Mutating an antibody Fv against a DUF1203 protein

The target is a DUF1203 domain-containing protein from Pseudomonadota: MGFQISALEVDQFSHLFGQDEEELARQGVRRMVVDDKPGVPCRVSLQDVEVGEQVLLVNFEHHSMPTPFRASHAIFIQEWASTAIVDENVVPEMFRSRLLSVRAFDSAGMMIDADVIDGESLESLIERMLENEPVEYLHIHNARPGCYVGLVERTG

The starting binder is an antibody Fv: VH: QVQLVQSGAEVKKPGSSVKVSCKASGGTSIYSDSSWVRQAPGQGLEWMGGIDLNDGRTNYAQKFQGRVTITADESTSTAYMELSSLRSEDTAVYYCARYIIISYNFETFTYTYIFIWGQGTTVTVSS VL: QSALTQPASVSASPGQSITISCTGTSSGVRRLLLISWYQQHPGKAPKLLIFDVNKRPSGVSHRFSGSKSGNTASLTISGLQAEDEADYYCSSLGSNFKLVFGTGTKVTVL

Here is the predicted structure of the unmutated complex.
């Protein structure tokens, strides 16, 4: 069984790039400088942003399905990031260092499975959840803060 | 079991407006989303827009933006679609449809989900 | 274009099986979610045949079945009968929870 992890497309956010602080604030967006360890995970590049670099904090609707599971959360994106291209069956390194909440959805957008796992073991949970035929996609979140991180789909 | 009942047929003149109602009756639900779809004579099905019945968020097809208004009255379980500036091309049967979640069990991640249509409302626009 | 693509027509003799495809476009429907199929006879309202890819409502013949592979959903009608002559539409949930309909397929029973 194959899986594909996908980043958010940069063009969903590129209209925010280069705006000043007042323009961003009017849209509820904050520009921040990374000063914490471990680094801040970008949902576009699927990489931890280095200390000293700038990110945008954005309220993003990561699940737009017309169900009670429609959801938004604050996420970080690096300004001017390029959309990650992730190979089939590859888990980006930034996932491996985190405790993750994985949520499985069917074609109606209803949550039909969920579990928490150390990111080092993420592949095993992805494969187990995708073995369940009704599952159409998974969402990966940081377990503690609850922020959306990435999409997983079956490749075959 | 949930049923959707729409208001009756209407004959309208060009330039006027029509408001079609869609009432849900029977059963209970924990979530509902309502869509409006029309079918002109000899044509396919065309989505016009929808409303989340829990928070009132609406979304409209670009073709109808500015002419369609979809509203809901949660207390009566009724959704409304109003189409203004009617033209002869708006002659069609107008349907409401709903995605309805009846129940959800958080321990087992299981649920009952239904999708139902109203009977349709014929709107004729003629001078 | 945001419509789901279906063949314009399909025909077969009584007793044969046919399959109607429904394919999403890269610009409109990238992932086929909440797939439904409808049958419509002339002058009648659409009738729901299949929902959630492959589930049949009560009262729908087992001759109708649905499936999905990649970005293509399929409705199969086995044991074709004269009464199956109708228009068939698919639908899926598109981006921003818009309901998207297929272009329709006319089935003719020869």
């Amino acid at each position: 069984m194959g899986f594909q992890i996908s980043a958010l497309e940069v063009d969903q956010f590129s209209h925010l790039f280069g705006q000043d602080e007042e323009e961003l604030a009017r849209q509820g967006v904050r520009r921040m400088v990374v000063d914490d360890k471990p680094g801040v995970p970008c949902r576009v590049s699927l990489q931890d942003v280095e200390v000293g670099e700038q990110v945008l904090l954005v309220n993003f609707e990561h699940h737009s399905m017309p169900t009670p599971f429609r959801a938004s959360h604050a996420i970080f994106i690096q300004e001017w990031a390029s959309t990650a291209i992730v190979d089939e069956n590859v888990v980006p390194e930034m996932f491996r260092s985190r405790l993750l909440s994985v949520r499985a959805f069917d074609s109606a957008g209803m949550m039909i499975d969920a579990d928490v796992i150390d990111g080092e073991s993420l592949e095993s949970l992805i494969e187990r959840m995708l073995e369940n035929e009704p599952v159409e996609y998974l969402h990966i979140h940081n377990a503690r803060p609850g922020c959306y991180v990435g999409l997983v789909e079956r490749t075959g | 079991q949930v049923q959707l009942v729409q208001s009756g047929a209407e004959v309208k003149k060009p330039g006027s407006s029509v408001k079609v109602s869609c009432k849900a009756s029977g059963g209970t639900s924990i979530y509902s989303d309502s869509s409006w779809v029309r079918q002109a004579p000899g044509q396919g099905l065309e989505w016009m827009g929808g409303i989340d019945l829990n928070d009132g968020r609406t979304n409209y097809a670009q073709k109808f933006q500015g002419r369609v208004t979809i509203t809901a009255d949660e207390s009566t379980s009724t959704a409304y679609m109003e189409l203004s500036s009617l033209r002869s091309e708006d002659t069609a049967v107008y349907y409401c449809a709903r995605y309805i979640i009846i129940s959800y069990n958080f321990e087992t991640f299981t649920y009952t989900y239904i999708f139902i249509w109203g009977q349709g409302t014929t709107v004729t626009v003629s001078s | 274009q945001s419509a789901l693509t279906q063949p314009a027509s399909v025909s077969a003799s009584p007793g044969q099986s046919i399959t109607i495809s429904c394919t999403g476009t890269s610009s409109g429907v990238r992932r086929l979610l909440l797939i439904s199929w409808y049958q419509q006879h002339p002058g009648k309202a659409p009738k729901l045949l299949i929902f959630d890819v492959n589930k049949r409502p009560s009262g729908v013949s087992h001759r109708f079945s649905g499936s999905k592979s990649g970005n293509t959903a399929s409705l199969t009608i086995s044991g074709l009968q004269a009464e199956d002559e109708a228009d068939y539409y698919c639908s899926s949930l598109g981006s921003n929870f818009k309901l998207v309909f297929g272009t329709g397929t006319k089935v003719t029973v020869l």

Binder residues are marked HC (heavy chain) or LC (light chain), and unmarked residues belong to the target. Numbering runs sequentially along each chain rather than following an antibody scheme.

The site centres on two segments. The loop from Ser64 to Arg70 presents nonpolar Met65, Pro66, Pro68 and Phe69, while the stretch from Asp106 to Ala114 mixes polar groups with Met110, Met111 and Ile112. Acidic Glu61, Glu133, Glu136 and Glu153 also take part. All structures and effects described here come from computation, not experiment.

1. Against the starting design, HC Tyr31Phe with HC Ile101Val likely loses heavily on binding. HC Phe31 still lies against Pro66, Thr67 and Pro68, but the shorter HC Val101 gives up Thr67 and Pro68 and keeps only Met110. The pose shifts, and LC Leu33 leaves Tyr137. Isoleucine may help by spanning both target segments, although the two mutations cannot be judged separately. The starting design remains the current lead.

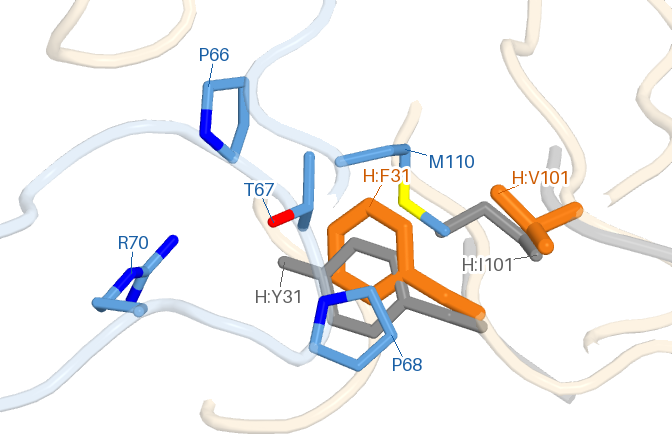
HC Tyr31Phe and HC Ile101Val near Pro66, Thr67, Pro68 and Met110, with old side chains gray, new ones orange and target residues blue. Here and below, any dashes link polar atoms that lie close in one sampled model; the discussion ignores those that don't recur across predictions.

2. If HC Phe109Tyr, LC Leu34Ser, LC Asp52Ser and LC Gly94Ala are applied, binding is predicted to go up. HC Tyr109 covers Ile112, Asp113 and Ala114 but releases Met111. LC Ser34 gives up Ala108 and adds to its backbone hydrogen bonding with Ser107. LC Ser52 loses a hydrogen bond to Ser107 but removes a negative charge beside Asp106, plausibly easing repulsion. LC Ala94 has no lasting contact. Elsewhere, LC Phe51 meets Ala108, LC Asn54 hydrogen-bonds to Glu133 and LC Lys55 pairs with Asp106, while LC Phe97 leaves Pro66. No single mutation can be credited, and all four are carried forward.

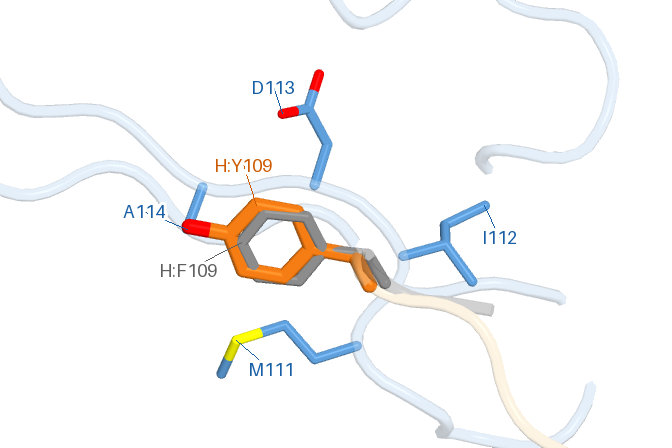
HC Phe109Tyr beside Met111, Ile112, Asp113 and Ala114.

3. Bearing HC Asp52Thr and HC Ile114Ser, the binder is expected to bind more strongly than the current lead. HC position 52 trades a salt bridge with Arg70 for a hydrogen bond, and HC position 114 makes no stable contact before or after. These contacts do not explain the gain. Both mutations are kept.

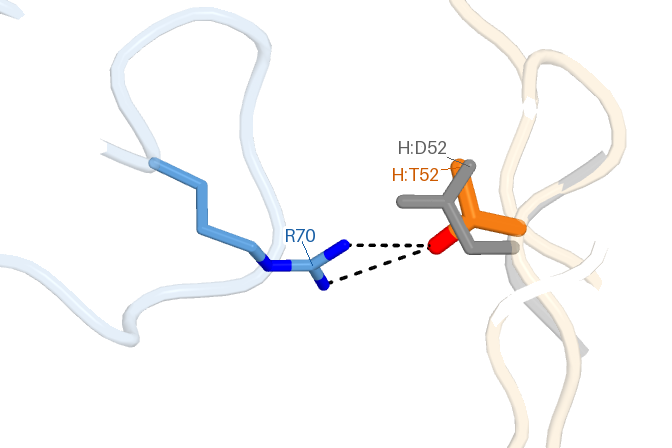
HC Asp52Thr beside Arg70.

4. Against the current lead, the combination of HC Tyr31Ala, HC Arg57Ser, HC Phe106Asn and LC Leu93Met likely loses by a wide margin. The candidate cannot be placed reliably on the target, so only the old contacts are informative. In the lead, HC Tyr31 lies along Pro66 to Pro68 and now hydrogen-bonds to the backbone of Pro66 and Thr67. HC Arg57 forms a salt bridge with Glu61, HC Phe106 rests on Phe69, and LC Leu93 covers Met65 and Pro66. Removing two rings and a charge together probably leaves this loop poorly held.

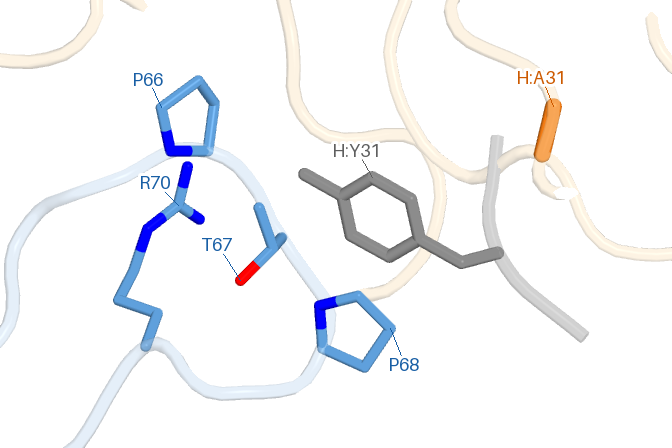
HC Tyr31Ala, laid onto the earlier design's pose, near Pro66, Thr67, Pro68 and Arg70.

5. If HC Tyr109Leu and LC Val53Ser are applied to the lead, predicted binding falls sharply. HC Leu109 retains Ile112 and Asp113 but misses Ala114, suggesting that a flat ring covers this strand better than a shorter, branched side chain. LC position 53 also loses its faint contact with Ser107, and LC Leu33 leaves Glu136, so the light chain may share the cost.

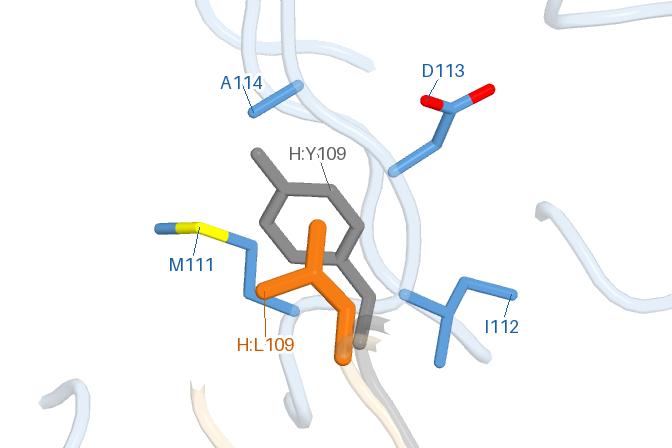
HC Tyr109Leu beside Met111, Ile112, Asp113 and Ala114.

6. Bearing HC Tyr111Ser and LC Leu32Lys, the binder is predicted to bind far less strongly, and no dependable model of its complex emerges. In the lead, HC Tyr111 hydrogen-bonds to Asp106 and leans on Met110, whereas LC Leu32 only grazes Ser107 and Glu136. Serine keeps a hydroxyl but lacks the ring's reach and surface, which makes the tyrosine's removal the likelier, though unproven, cause.

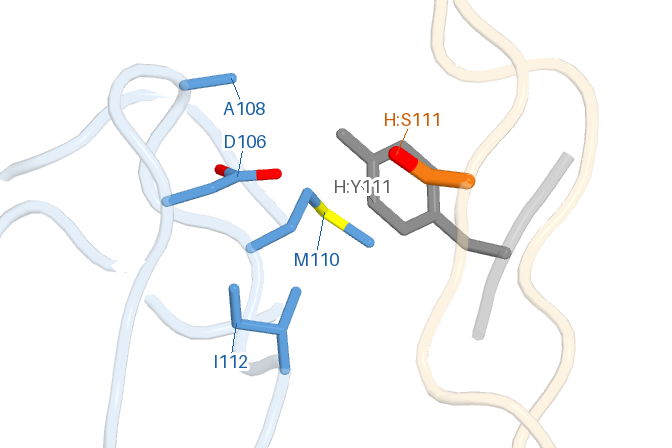
HC Tyr111Ser near Asp106, Ala108, Met110 and Ile112.

7. Against the current lead, HC Tyr99Phe with LC Leu99Trp likely wins on binding. HC Tyr99 brushes Pro66 and Met110, and its replacement brushes only Pro66. LC Trp99 just reaches that proline, where leucine has no steady contact. Such marginal contacts leave the gain unexplained, although a better fit between the two antibody chains is one possibility. This candidate becomes the lead.

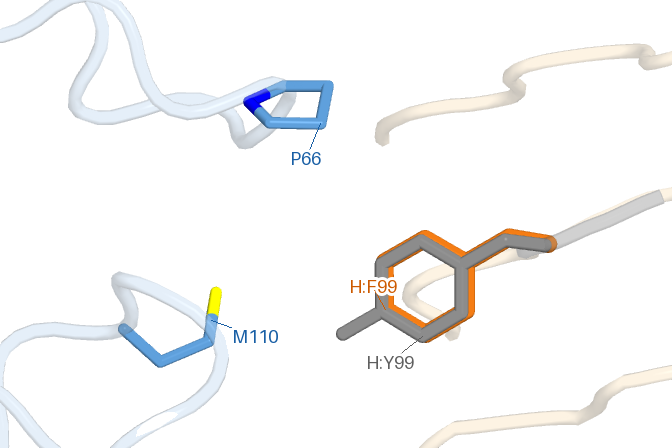
HC Tyr99Phe near Pro66 and Met110.

8. If HC Thr52Asp and LC Leu33Asn are applied, binding is expected to go down. HC Thr52 by now scarcely reaches Arg70, and aspartate restores the salt bridge. However, LC Leu33 sits against Met65 and Glu136, while asparagine merely skims Met65 and Ser107. HC Tyr31 also loses its hydrogen bond to Thr67. The lost nonpolar contact may outweigh anything the charge pair provides, and the lead stands.

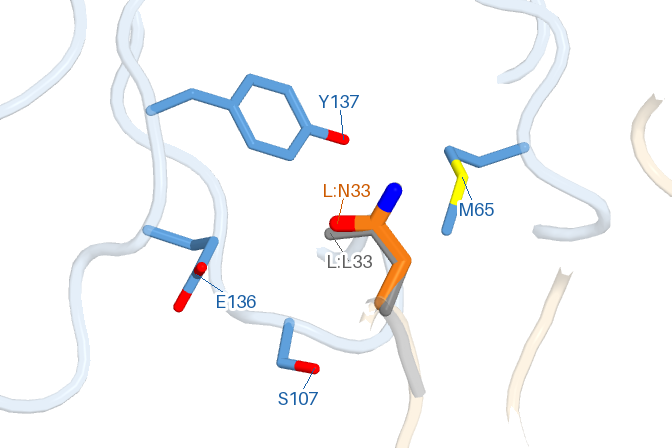
LC Leu33Asn among Met65, Ser107, Glu136 and Tyr137.

9. Bearing LC Arg30Lys and LC Ile35Leu, the binder has about the same predicted strength as the lead. LC position 30 loses glancing contacts with Leu151 and Glu153, and LC position 35 still grazes Ser107. LC Arg31 gains contact with Glu153 as LC Leu33 leaves Glu136. These conservative changes at the rim appear tolerated, but neither is adopted.

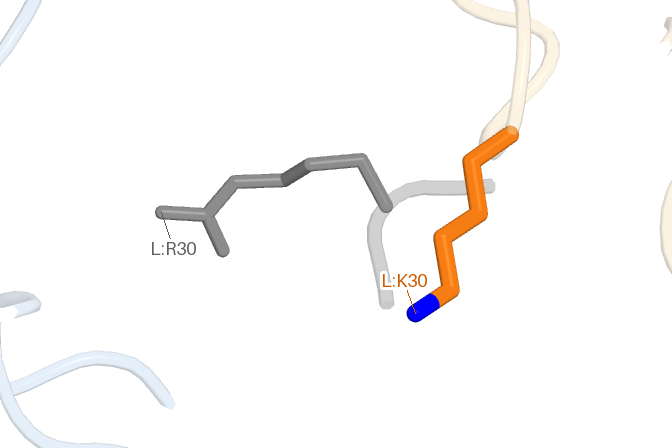
LC Arg30Lys, with the old binder laid onto the new pose and no target residue close enough to draw.

10. Against the current lead, LC Arg31Lys with LC Ser34Arg likely ties on binding. LC Lys31 forms a salt bridge with Glu153, where the lead's arginine has no lasting contact. LC Arg34 preserves the backbone bonds to Ser107, lies against Ala108 and hydrogen-bonds to the backbone of Pro66 and Ala108. The cost of desolvating and ordering long, charged side chains may cancel these additions. The lead is unchanged.

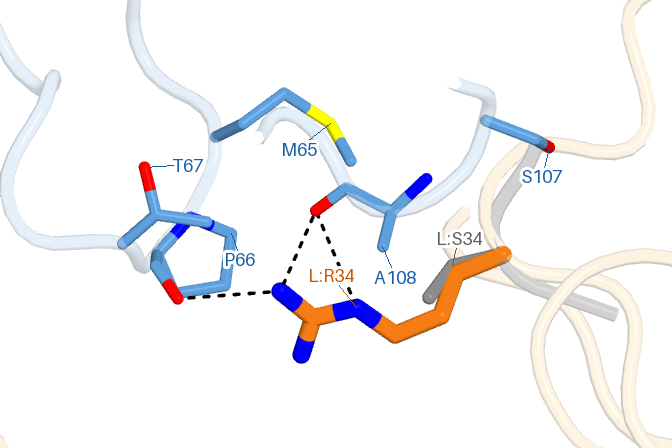
LC Ser34Arg near Met65, Pro66, Thr67, Ser107 and Ala108.

11. If HC Phe99Tyr and HC Tyr104Trp are applied, computed binding goes down. HC Trp104 keeps the tyrosine's contacts with Phe69 and Met110 and its hydrogen bond to the Met111 backbone, and adds packing against Met111. HC Tyr99 brushes Ala108 and Met110 as well as Pro66. HC Tyr111 settles against Asp106, but HC Ile101 loses Pro68. The larger ring may disturb its neighbours, or the cost may lie in undoing part of candidate 7.

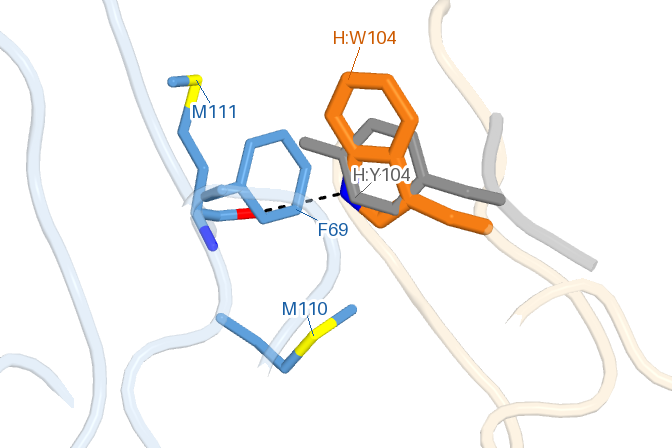
HC Tyr104Trp beside Phe69, Met110 and Met111.

12. Bearing HC Tyr31Glu, LC Leu33His, LC Ser52Ala and LC Leu93Tyr, the binder is expected to bind much more weakly than the lead. HC Glu31 retains none of the tyrosine's hold on Pro66 to Pro68. LC His33 leaves Met65 and only grazes Glu136, LC Tyr93 keeps Met65 but loses Pro66, and LC position 52 stays marginal. HC Asp33 picks up Pro66, while LC Ser34 loses part of its bonding to Ser107. Reduced coverage of the proline-containing loop is the probable explanation.

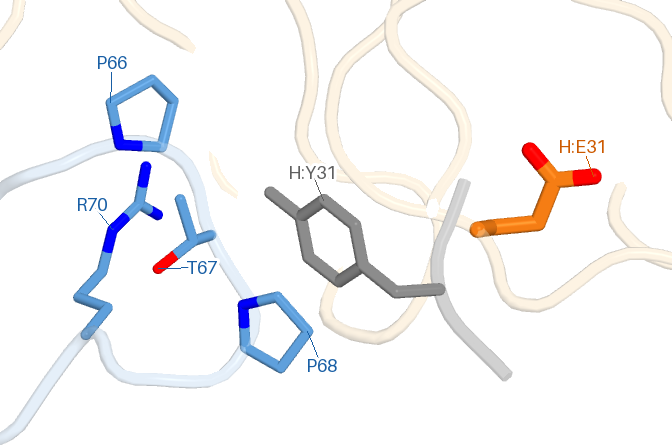
HC Tyr31Glu near Pro66, Thr67, Pro68 and Arg70.

13. Against the current lead, the set of HC Glu107Leu, HC Tyr109Phe, LC Leu33Asn and LC Ser34Leu likely loses on binding. HC Phe109 regains Met111, LC Leu34 regains Ala108 while holding Ser107, and HC position 107 has no stable contact in either form. LC Asn33 again gives up close contact with Met65 and Glu136. Its presence in candidate 8 as well makes it the main suspect, though it is never tested alone.

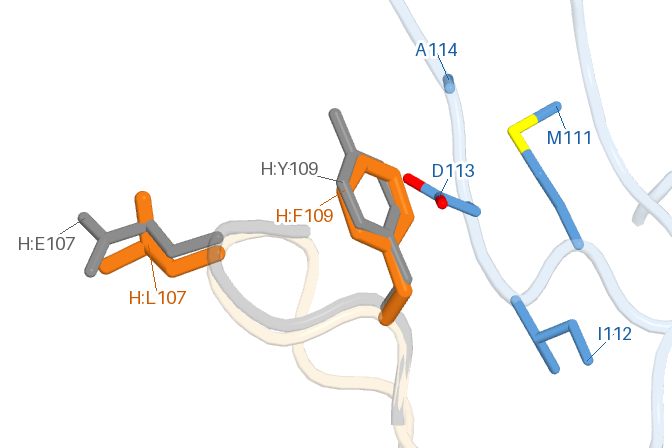
HC Tyr109Phe and HC Glu107Leu, shown with Met111, Ile112, Asp113 and Ala114.

14. If HC Tyr104Pro and LC Val53Asn are applied to the lead, predicted binding drops steeply, and the binder's placement becomes uncertain. HC Tyr104 links Phe69 to Met110 and bonds to the Met111 backbone, whereas LC Val53 only skims Ser107. Proline removes both ring and hydroxyl and restricts the backbone, so it may also reshape the third heavy-chain binding loop. A contribution from LC Asn53 cannot be excluded.

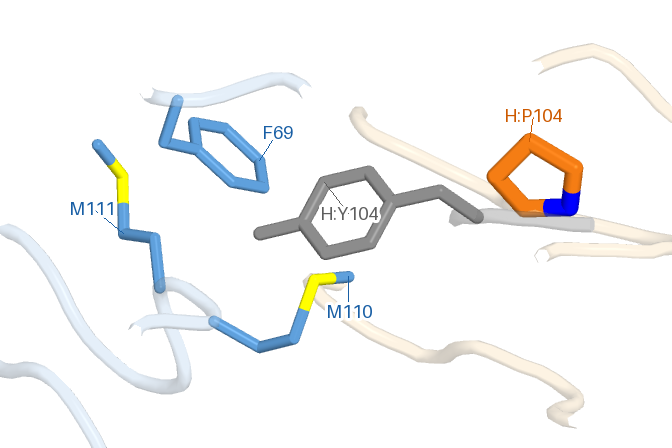
HC Tyr104Pro, laid onto the earlier design's pose, beside Phe69, Met110 and Met111.

The best design overall is candidate 7, which is predicted to bind far better than the start. It carries HC Asp52Thr, HC Tyr99Phe, HC Phe109Tyr and HC Ile114Ser, together with LC Leu34Ser, LC Asp52Ser, LC Gly94Ala and LC Leu99Trp.

Its sequence is: VH: QVQLVQSGAEVKKPGSSVKVSCKASGGTSIYSDSSWVRQAPGQGLEWMGGITLNDGRTNYAQKFQGRVTITADESTSTAYMELSSLRSEDTAVYYCARFIIISYNFETYTYTYSFIWGQGTTVTVSS VL: QSALTQPASVSASPGQSITISCTGTSSGVRRLLSISWYQQHPGKAPKLLIFSVNKRPSGVSHRFSGSKSGNTASLTISGLQAEDEADYYCSSLASNFKWVFGTGTKVTVL

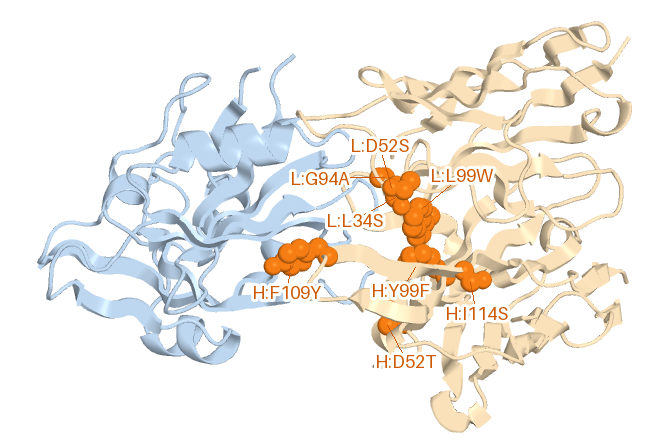
The final complex, with the target pale blue, the binder pale orange and side chains that differ from the start as orange spheres.

Against this target, the predictions favor aromatic coverage of both main segments. HC Tyr31, HC Tyr104 and HC Tyr111 each combine ring contact with hydrogen bonding, HC Phe106 meets Phe69, and HC Tyr109 lies along Ile112 to Ala114. Branched nonpolar side chains suit HC position 101, between Pro68 and Met110, and LC positions 33 and 93, around Met65. Near Asp106 and Ser107, the favored design uses backbone hydrogen bonds from LC position 34 and a small, uncharged residue at LC position 52. HC Arg57 and LC Lys68 pair with Glu61 and Glu136, respectively.

The predictions discourage replacing the interface rings with smaller side chains or putting polar residues at LC position 33, and candidates with an added salt bridge show no advantage. Because every candidate combines mutations, each preference for a single position remains an inference.